# Nanobody variants against a HyaD/HybD family hydrogenase maturation endopeptidase

Bacterial target sequence: MGHSNIAIFGIGNILLSDDGVGIHAVHKLKDEYTFPESVELIDGGTKGLDLLPLLEGRDKVLIIDAVNFKEAPGTIGAVAGENIPAVLRSKLSVHQIGLPDMLFAARLMKITPPEMCLIGIQPKSMETGTELSDEIKERLDALVKKVLLKLREWGVEPDQSPSPRAETGNGPAGPTFPRPGSHKEANCREDLKDRREKGNKFL

Starting nanobody, numbered sequentially along the chain: QVQLQESGGGLVQAGGSLRLSCVASGRTLSDYGVVWFRQAPGKERKFVAAINDGKTIYAESVKGRFTISRDNAKNTVHLQMNSLKPEDTAVYYCHSRDPETKESYWGKGTQVTVSS

Computed backbone of the complex, before any changes:
């Protein structure tokens, strides 16, 4: 087999403003890109433990979520698999549940994918509302780009769809993306890893 | 060929109890984790409880009311359901996955109906 079985989970509550950013990111990816059959994009919502069967048989899993990095709103970071539960315990919404429990259950059931990555963004607002804050709206493209860079590291280059969903009155073809000529955004080796032995034990 | 079989469902009044069983034919369950799911008509499947190696996890909606346990002598996993509520009405499925062969097994389900 020449390619991996990959799942991308968007996680969050779209009724709590920026807590829905993972869902918005997955929908944007679905709308603007065509993915190979080996990649499944999943609107995970707030389903938590109900997602457990969708982890089975995956080689690689990417999770997109709002994460309390204790940084400025809009800060994007990547977290390697074993550190994901500790990072999610500091999540701002108590109603955004189940992902740490799902990961614990996956470990208990011995179905944890061999490679996992969380790409998170620091939220501005978790108030009731269906819209992202202006700060997070402005960063959504950067979040999606970080996801696409991670997929490239995993050997996947999705095709950008030639006809995104039409919008009335809206403008024209975007410019050709320049190549990222500078250093890449950090991968799953972000500096949060240096703390894992002190603060990452909640399983 | 491996098959999972649920039993113990039925009709019960709210506040009552039921005990579900999951038995495997063709292999020993003690080496594998077992998960209970449930599905109400027209709704998505929901996690209920899991057990592996003596450790358990429960959905928040059933904590304190349901207990999952394993009887290795009978190759059986049980779900003891106490203080049943109408919202517990669903078909209950047991599920297991062989980590070596990567095969997933689902039972046929057992109906639980809780009347008010």
């Amino acid at each position: 087999m020449g390619h991996s079985n990959i799942a991308i989970f968007g996680i969050g509550n779209i009724l709590l403003s920026d807590d829905g950013v993972g869902i918005h990111a997955v929908h944007k990816l679905k709308d603007e890109y065509t993915f190979p059959e080996s990649v499944e994009l999943i609107d995970g919502g707030t389903k938590g433990l109900d997602l457990l069967p969708l982890l089975e048989g995956r080689d690689k899993v990417l999770i997109i979520d709002a994460v309390n990095f204790k940084e400025a709103p809009g800060t994007i970071g990547a977290v390697a698999g074993e550190n994901i539960p500790a990072v999610l315990r500091s999540k701002l919404s108590v109603h955004q549940i189940g992902l740490p429990d799902m990961l614990f259950a996956a470990r208990l059931m011995k179905i944890t994918p061999p490679e996992m990555c969380l790409i998170g963004i620091q939220p501005k607002s978790m108030e009731t509302g269906t819209e992202l804050s202006d700060e997070i709206k402005e960063r959504l493209d950067a979040l999606v780009k970080k996801v696409l860079l991670k997929l490239r590291e995993w050997g996947v280059e999705p095709d950008q769809s030639p006809s995104p969903r039409a919008e009335t009155g809206n403008g024209p073809a975007g410019p050709t993306f320049p190549r990222p000529g500078s250093h890449k955004e950090a991968n799953c080796r972000e500096d949060l890893k240096d703390r894992r032995e002190k603060g990452n034990k909640f399983l | 060929q491996v098959q999972l079989q649920e039993s113990g469902g039925g009709l019960v009044q709210a506040g009552g109890s039921l005990r579900l069983s999951c038995v495997a034919s063709g292999r020993t369950l003690s080496d594998y984790g077992v998960v209970w799911f449930r599905q109400a008509p027209g709704k998505e499947r929901k996690f209920v409880a899991a057990i592996n190696d003596g450790k358990t996890i429960y959905a928040e909606s059933v904590k304190g009311r349901f207990t999952i346990s394993r009887d290795n002598a009978k190759n059986t996993v049980h779900l003891q359901m106490n203080s049943l509520k109408p919202e517990d009405t669903a078909v209950y499925y047991c599920h297991s996955r062989d980590p070596e062969t990567k095969e997933s097994y689902w039972g046929k389900g057992t109906q639980v109906t809780v009347s008010s």

All structures and binding effects described here are computed predictions, not experimental measurements.

## CDR contacts around target Leu108 and Met109

Variant 1 combines p.Gly33Thr, p.Ile51Met and p.Pro99Gly and is far inferior to the starting design by the score. In the starting binder, Gly33 (CDR1) and Ile51 (CDR2) graze target Met109, and Pro99 (CDR3) grazes target Lys110. The variant cannot be placed reliably, and no single mutation can be blamed.

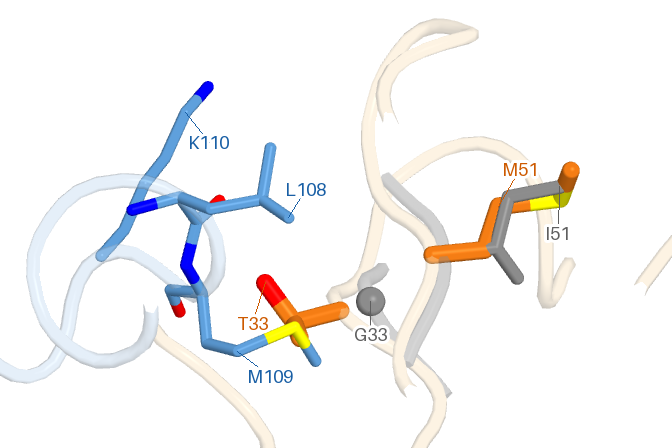
Mutations p.Gly33Thr and p.Ile51Met, overlaid on the earlier pose near target Leu108, Met109 and Lys110, with old side chains gray, new ones orange and target residues blue. Only one of the repeated predictions is pictured each time, with dashes for its possible hydrogen bonds; a bond that most other predictions lack is treated as absent in the text.

Variant 2, p.Asn52Glu in CDR2, also scores as far inferior. The binder's Asn52 rests against target Leu108 and hydrogen-bonds to its backbone, whereas the glutamate yields no dependable pose. A negative charge may be poorly accommodated beside this nonpolar stretch of helix.

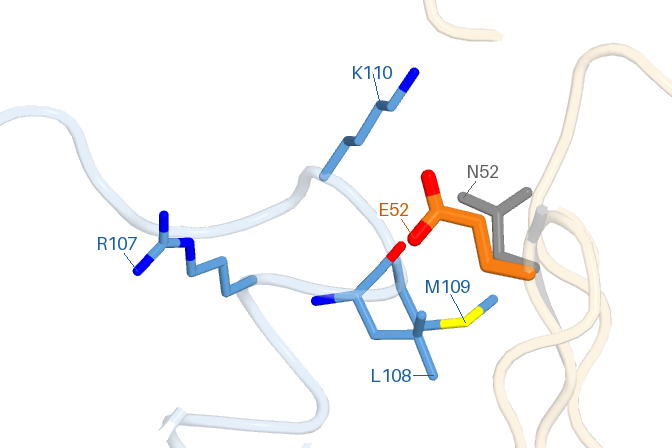
Mutation p.Asn52Glu, overlaid on the earlier pose beside target Arg107 to Lys110.

Variant 3 carries p.Lys55Glu in CDR2, is superior by the score and becomes the current lead. Both side chains lie against target Leu108, so the contacts do not explain the gain.

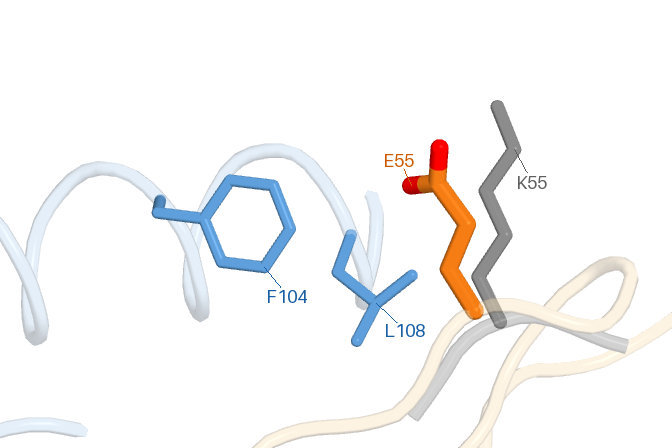
Mutation p.Lys55Glu with target Phe104 and Leu108.

## CDR3 and CDR2 at the target's loops

With p.Arg97Tyr in CDR3, variant 4 is far superior by the score and takes over as the current lead. Tyrosine keeps the arginine's contacts with target Glu56 and Ile111 and adds a hydrogen bond to the backbone of target Gly57. A rigid ring with a polar tip seems well suited to bridging these two loops.

Elsewhere, binder Lys102 gains a salt bridge to target Asp59, while binder Ala50 and Ile57 reach target Met109 and Leu108, respectively. Binder Val35 loses target Met109, and binder Phe47 loses target Leu52.

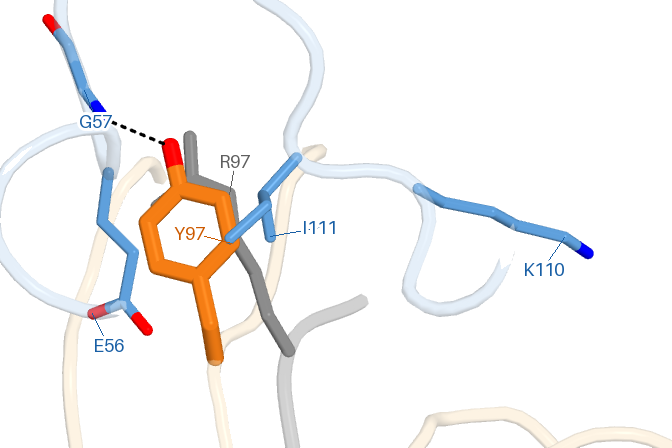
Mutation p.Arg97Tyr among target Glu56, Gly57, Lys110 and Ile111.

Variant 5 adds p.Asn52Ala, p.Asp53Glu and p.Lys102Arg; superior by the score, it becomes the current lead. Binder Ala52 still contacts target Leu108 and Met109 but lacks the asparagine's hydrogen bond. Binder Glu53 gives up the aspartate's salt bridge to target Lys110, while Arg102 preserves the one to target Asp59.

Binder Tyr97 and Pro99 now lean on target Lys110, and Val35 regains target Met109, although Ile57 loses target Leu108. The added packing may outweigh the lost polar bonds, but the credit cannot be divided among the mutations.

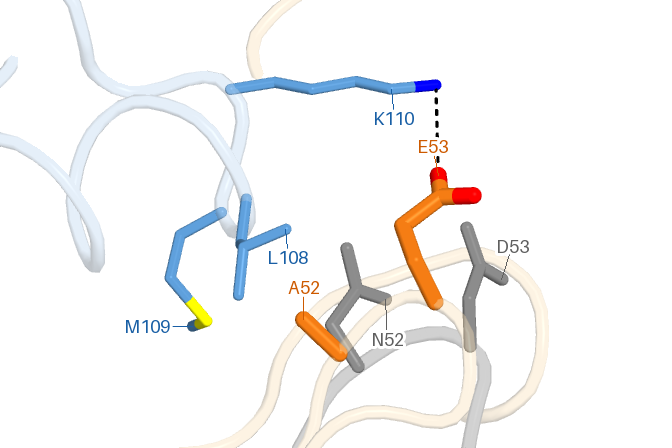
Mutations p.Asn52Ala and p.Asp53Glu beside target Leu108, Met109 and Lys110.

## The helix face at target Phe104 and Ala105

Variant 6, p.Ile57Leu in CDR2, scores about level with the current lead and is not kept. The binder's isoleucine contacts target Ala105; leucine also reaches target Phe104, and binder Arg102 picks up target Gly57, without evident benefit.

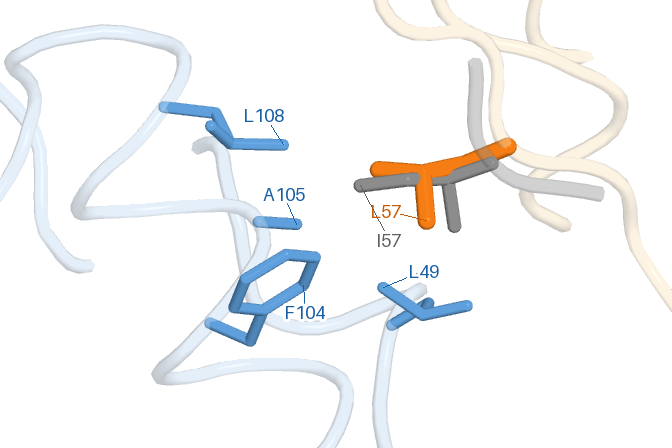
Mutation p.Ile57Leu facing target Leu49, Phe104, Ala105 and Leu108.

The score is likewise essentially unchanged by p.Ile57Phe in variant 7, so isoleucine stays. The ring covers target Phe104, Ala105 and Leu108, and binder Phe47 gains packing against target Asp50. This position appears to accept several hydrophobic shapes without rewarding wider contact.

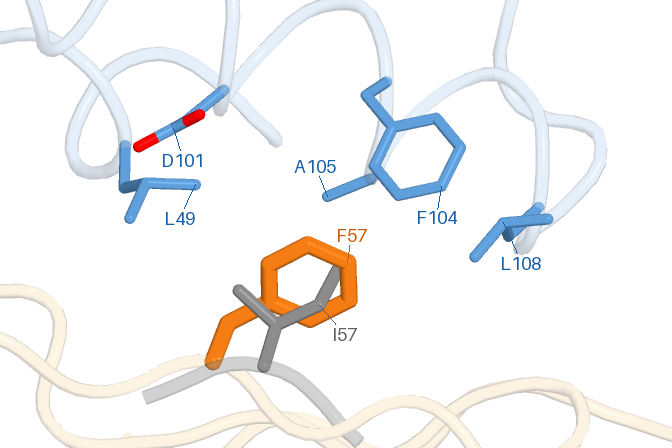
Mutation p.Ile57Phe near target Phe104, Ala105 and Leu108.

## Around target Glu56 and Met109

Variant 8 introduces p.Ser104Asp in CDR3 and is far inferior by the score. The binder's serine hydrogen-bonds to target Glu56; with aspartate, no reliable complex is predicted. Repulsion between two carboxylates is a likely cause.

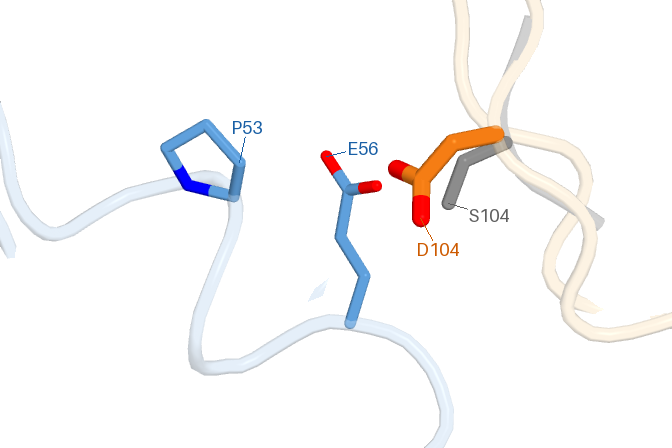
Mutation p.Ser104Asp, overlaid on the earlier pose near target Pro53 and Glu56.

Combining p.Ile51Val, p.Tyr97Asn and p.Ser104Asp makes variant 9 far inferior to the current lead by the score. The pose shifts, and binder Val51 has no stable contact where isoleucine grazed target Met109. Binder Asn97 retains only target Ile111 from the tyrosine's partners, and Asp104 puts its negative charge near target Glu56. That proximity supports the repulsion inferred above, though the other mutations may contribute.

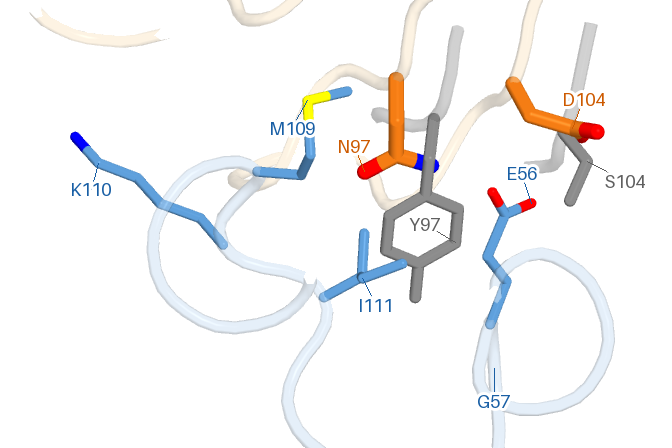
Mutations p.Tyr97Asn and p.Ser104Asp with target Glu56, Gly57 and Met109 to Ile111.

Variant 10, p.Gly33Thr alone, is inferior by the score. Threonine presses on target Met109, which glycine only brushed, and the binder moves. Binder Phe47 and Ile57 gain leucine contacts, but Ala52 loses target Met109, and Tyr97 and Pro99 lose target Lys110. The added side chain probably displaces more useful packing than it supplies.

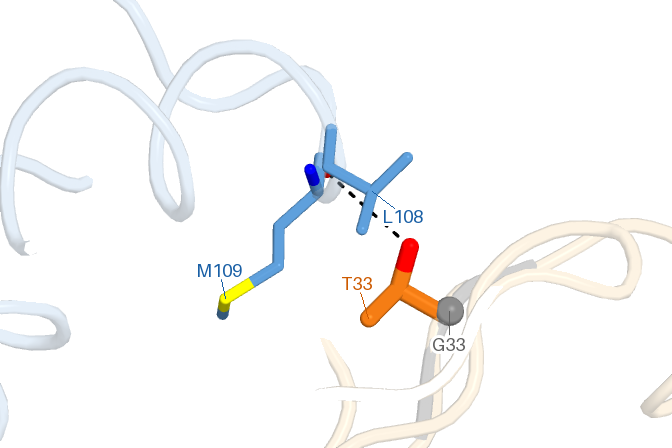
Mutation p.Gly33Thr beside target Leu108 and Met109, with the old binder overlaid on the new pose.

The score rates variant 11, p.Ser104Tyr, far inferior. Replacing the serine's hydrogen bond, tyrosine lies against target Glu56 and bonds to its backbone. The pose changes and binder Tyr97 loses target Lys110, suggesting that bulk, like negative charge, suits this position poorly.

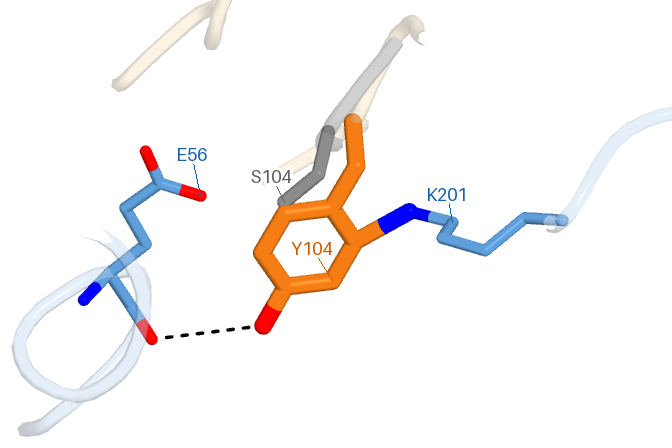
Mutation p.Ser104Tyr with target Glu56 and Lys201, with the old binder overlaid on the new pose.

## CDR3 along target Glu56 to Asp59

Variant 12 joins p.Ile51Met, p.His95Glu and p.Arg102Ala and is far inferior by the score. In the current lead, Ile51 grazes target Met109, His95 hydrogen-bonds to target Glu56, and Arg102 pairs with target Asp59. The variant has no trustworthy pose. Adding an acid and removing a base opposite this acidic loop could both be costly.

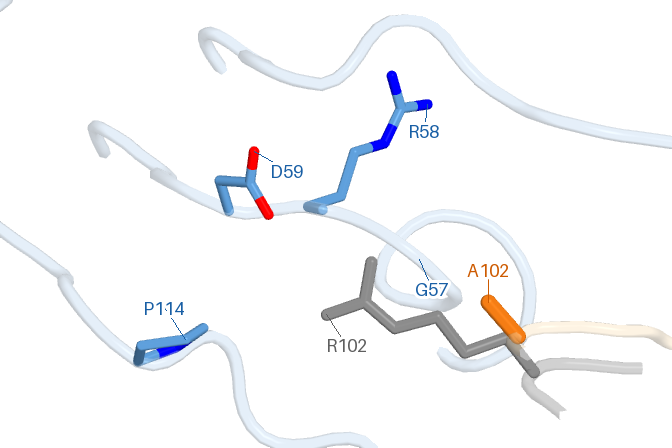
Mutation p.Arg102Ala near target Gly57, Arg58, Asp59 and Pro114.

Variant 13, with p.Ile57Val, p.His95Asp and p.Arg102Leu, also proves far inferior by the score and cannot be placed reliably. It shortens the binder side chain on target Ala105, and again swaps the partner of target Glu56 for an acid and that of Asp59 for a neutral residue. The repetition points toward charge, without isolating any mutation.

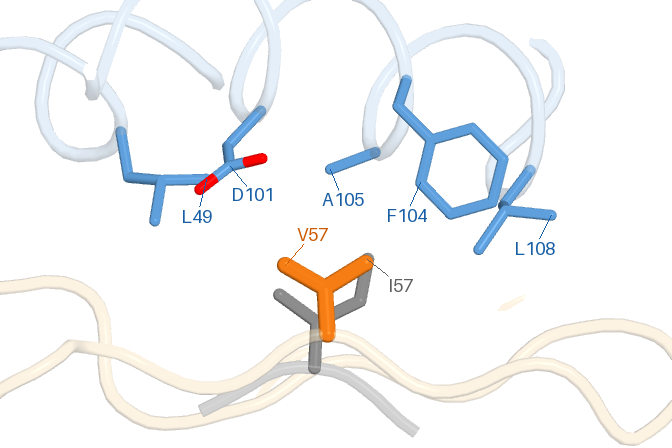
Mutation p.Ile57Val near target Phe104, Ala105 and Leu108.

Together, p.Glu55Lys, p.Tyr97Arg and p.Arg102Glu leave variant 14 far inferior by the score. In a shifted pose, binder Lys55 still contacts target Leu108. Binder Arg97 keeps target Glu56 and Ile111 but loses Gly57 and Lys110, and binder Glu102 finds no lasting partner in place of target Asp59. Each change plausibly undoes something favorable.

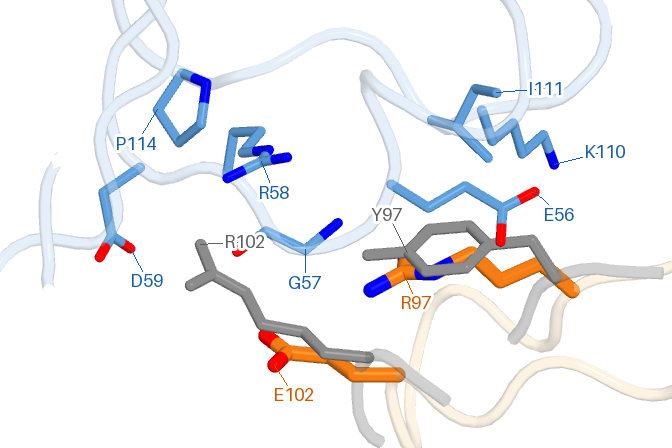
Mutations p.Tyr97Arg and p.Arg102Glu with target Glu56 to Asp59, Lys110 and Ile111.

On its own in variant 15, p.Tyr97Arg is far inferior by the score. Arginine again contacts target Glu56 and Ile111, lacking the hydrogen bond to Gly57 and the packing on Lys110. Binder Phe47 regains target Leu52, but this reversion alone suffices for a large loss.

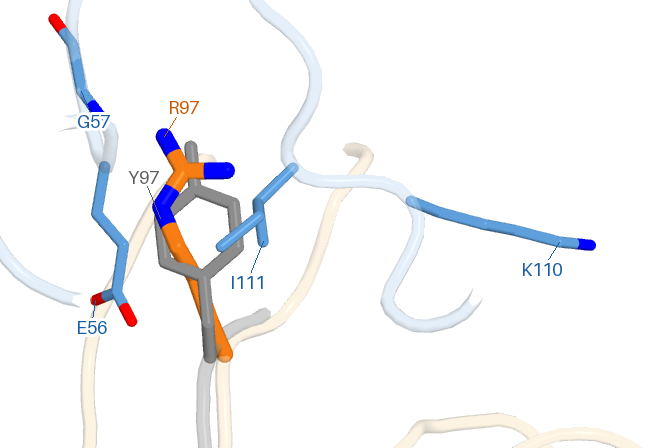
Mutation p.Tyr97Arg among target Glu56, Gly57, Lys110 and Ile111.

Variant 16, p.Tyr97Thr, likewise scores as far inferior. Threonine hydrogen-bonds to target Glu56 and touches Ile111 but misses Gly57 and Lys110, and binder Ala52 loses target Met109. A hydroxyl apparently cannot stand in for tyrosine without the ring's reach and surface.

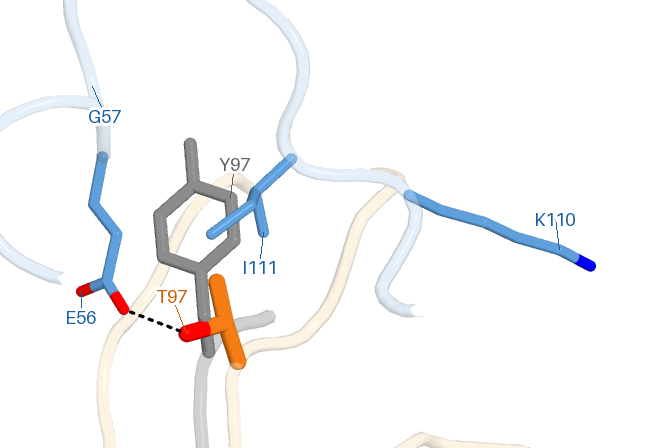
Mutation p.Tyr97Thr among target Glu56, Gly57, Lys110 and Ile111.

## Charged positions near target Lys110 and Asp59

Variant 17 carries p.Ala52Arg and is comparable by the score to the current lead, which is retained. Alanine contacts target Leu108 and Met109; arginine contacts Met109 and Lys110, bringing like charges together. As the pose shifts, binder Phe47 and Ile57 gain leucine contacts, while Val35 loses target Met109 and Tyr97 loses target Lys110. These changes may roughly cancel.

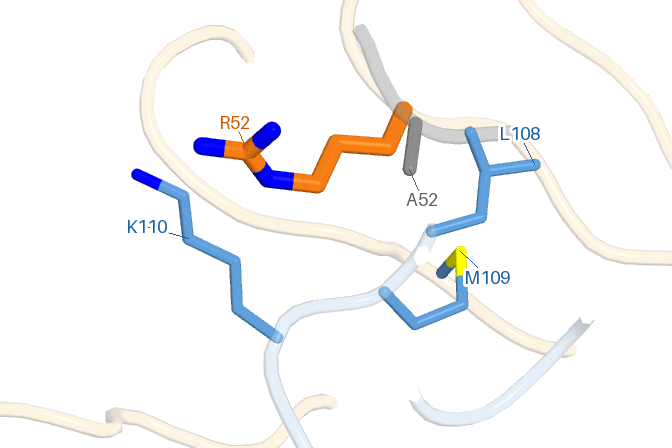
Mutation p.Ala52Arg beside target Leu108, Met109 and Lys110, with the old binder overlaid on the new pose.

With p.Arg102Trp, variant 18 is far inferior by the score. The salt bridge to target Asp59 gives way to a glancing contact, the binder shifts, and its Tyr97 loses target Lys110. This suggests that the position needs positive charge, although the ring's bulk may also matter.

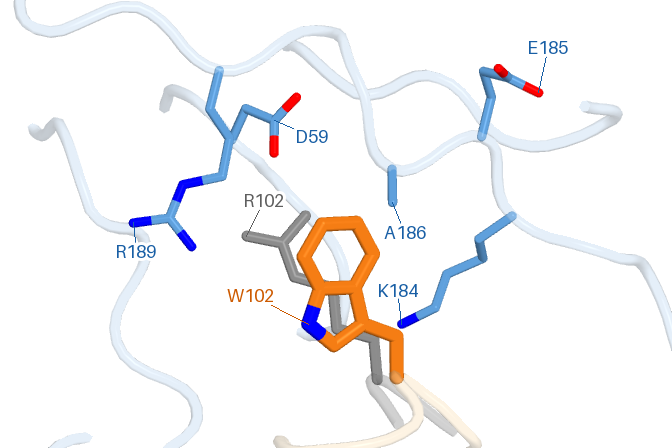
Mutation p.Arg102Trp with target Asp59, Lys184 to Ala186 and Arg189, with the old binder overlaid on the new pose.

## The complete interface

Variant 5 is the best design overall, carrying p.Asn52Ala, p.Asp53Glu, p.Lys55Glu, p.Arg97Tyr and p.Lys102Arg. It is far superior to the start by the score, and its interface is predicted with confidence.

Final sequence: QVQLQESGGGLVQAGGSLRLSCVASGRTLSDYGVVWFRQAPGKERKFVAAIAEGETIYAESVKGRFTISRDNAKNTVHLQMNSLKPEDTAVYYCHSYDPETRESYWGKGTQVTVSS

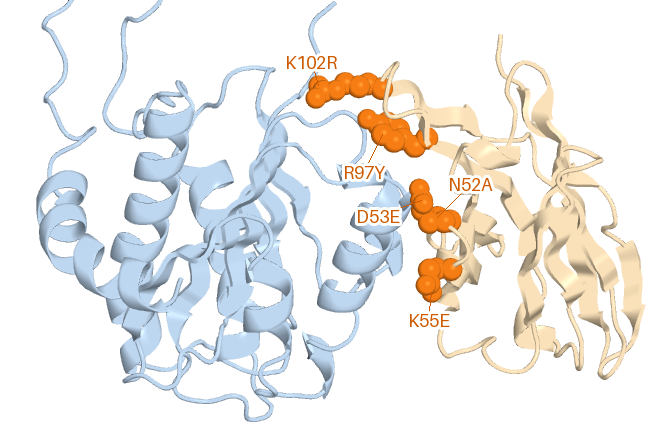
The final complex, with the target pale blue, the binder pale orange and side chains that differ from the start as orange spheres.

The predictions favor a CDR3 matched to the target's loops. Binder position 97 does best as tyrosine, spanning target Glu56, Gly57, Lys110 and Ile111 and bonding to the Gly57 backbone. Position 102 favors a basic side chain for target Asp59. Target Glu56 takes hydrogen bonds from the small, neutral Ser104 and from His95, which was changed only in combinations.

Against the target helix bearing Ala105, Leu108 and Met109, the models favor mostly nonpolar packing from binder Val35, Ala50, Ala52 and Ile57, with glutamate preferred to lysine at 55. Position 57 tolerates leucine or phenylalanine, and 52 tolerates arginine. The framework contacts were not varied: binder Glu44 and Lys46 form salt bridges with target Lys47 and Asp50, binder Phe47 meets target Leu49 and Asp50, and binder Phe37 and Trp106 rest on target Pro53.

The predictions disfavor acids facing target Glu56, loss of the positive charge at binder position 102, glutamate at 52, and added bulk at 33 or 104. Extra contacts tend not to help when they shift the binder and pull Tyr97 away from target Lys110.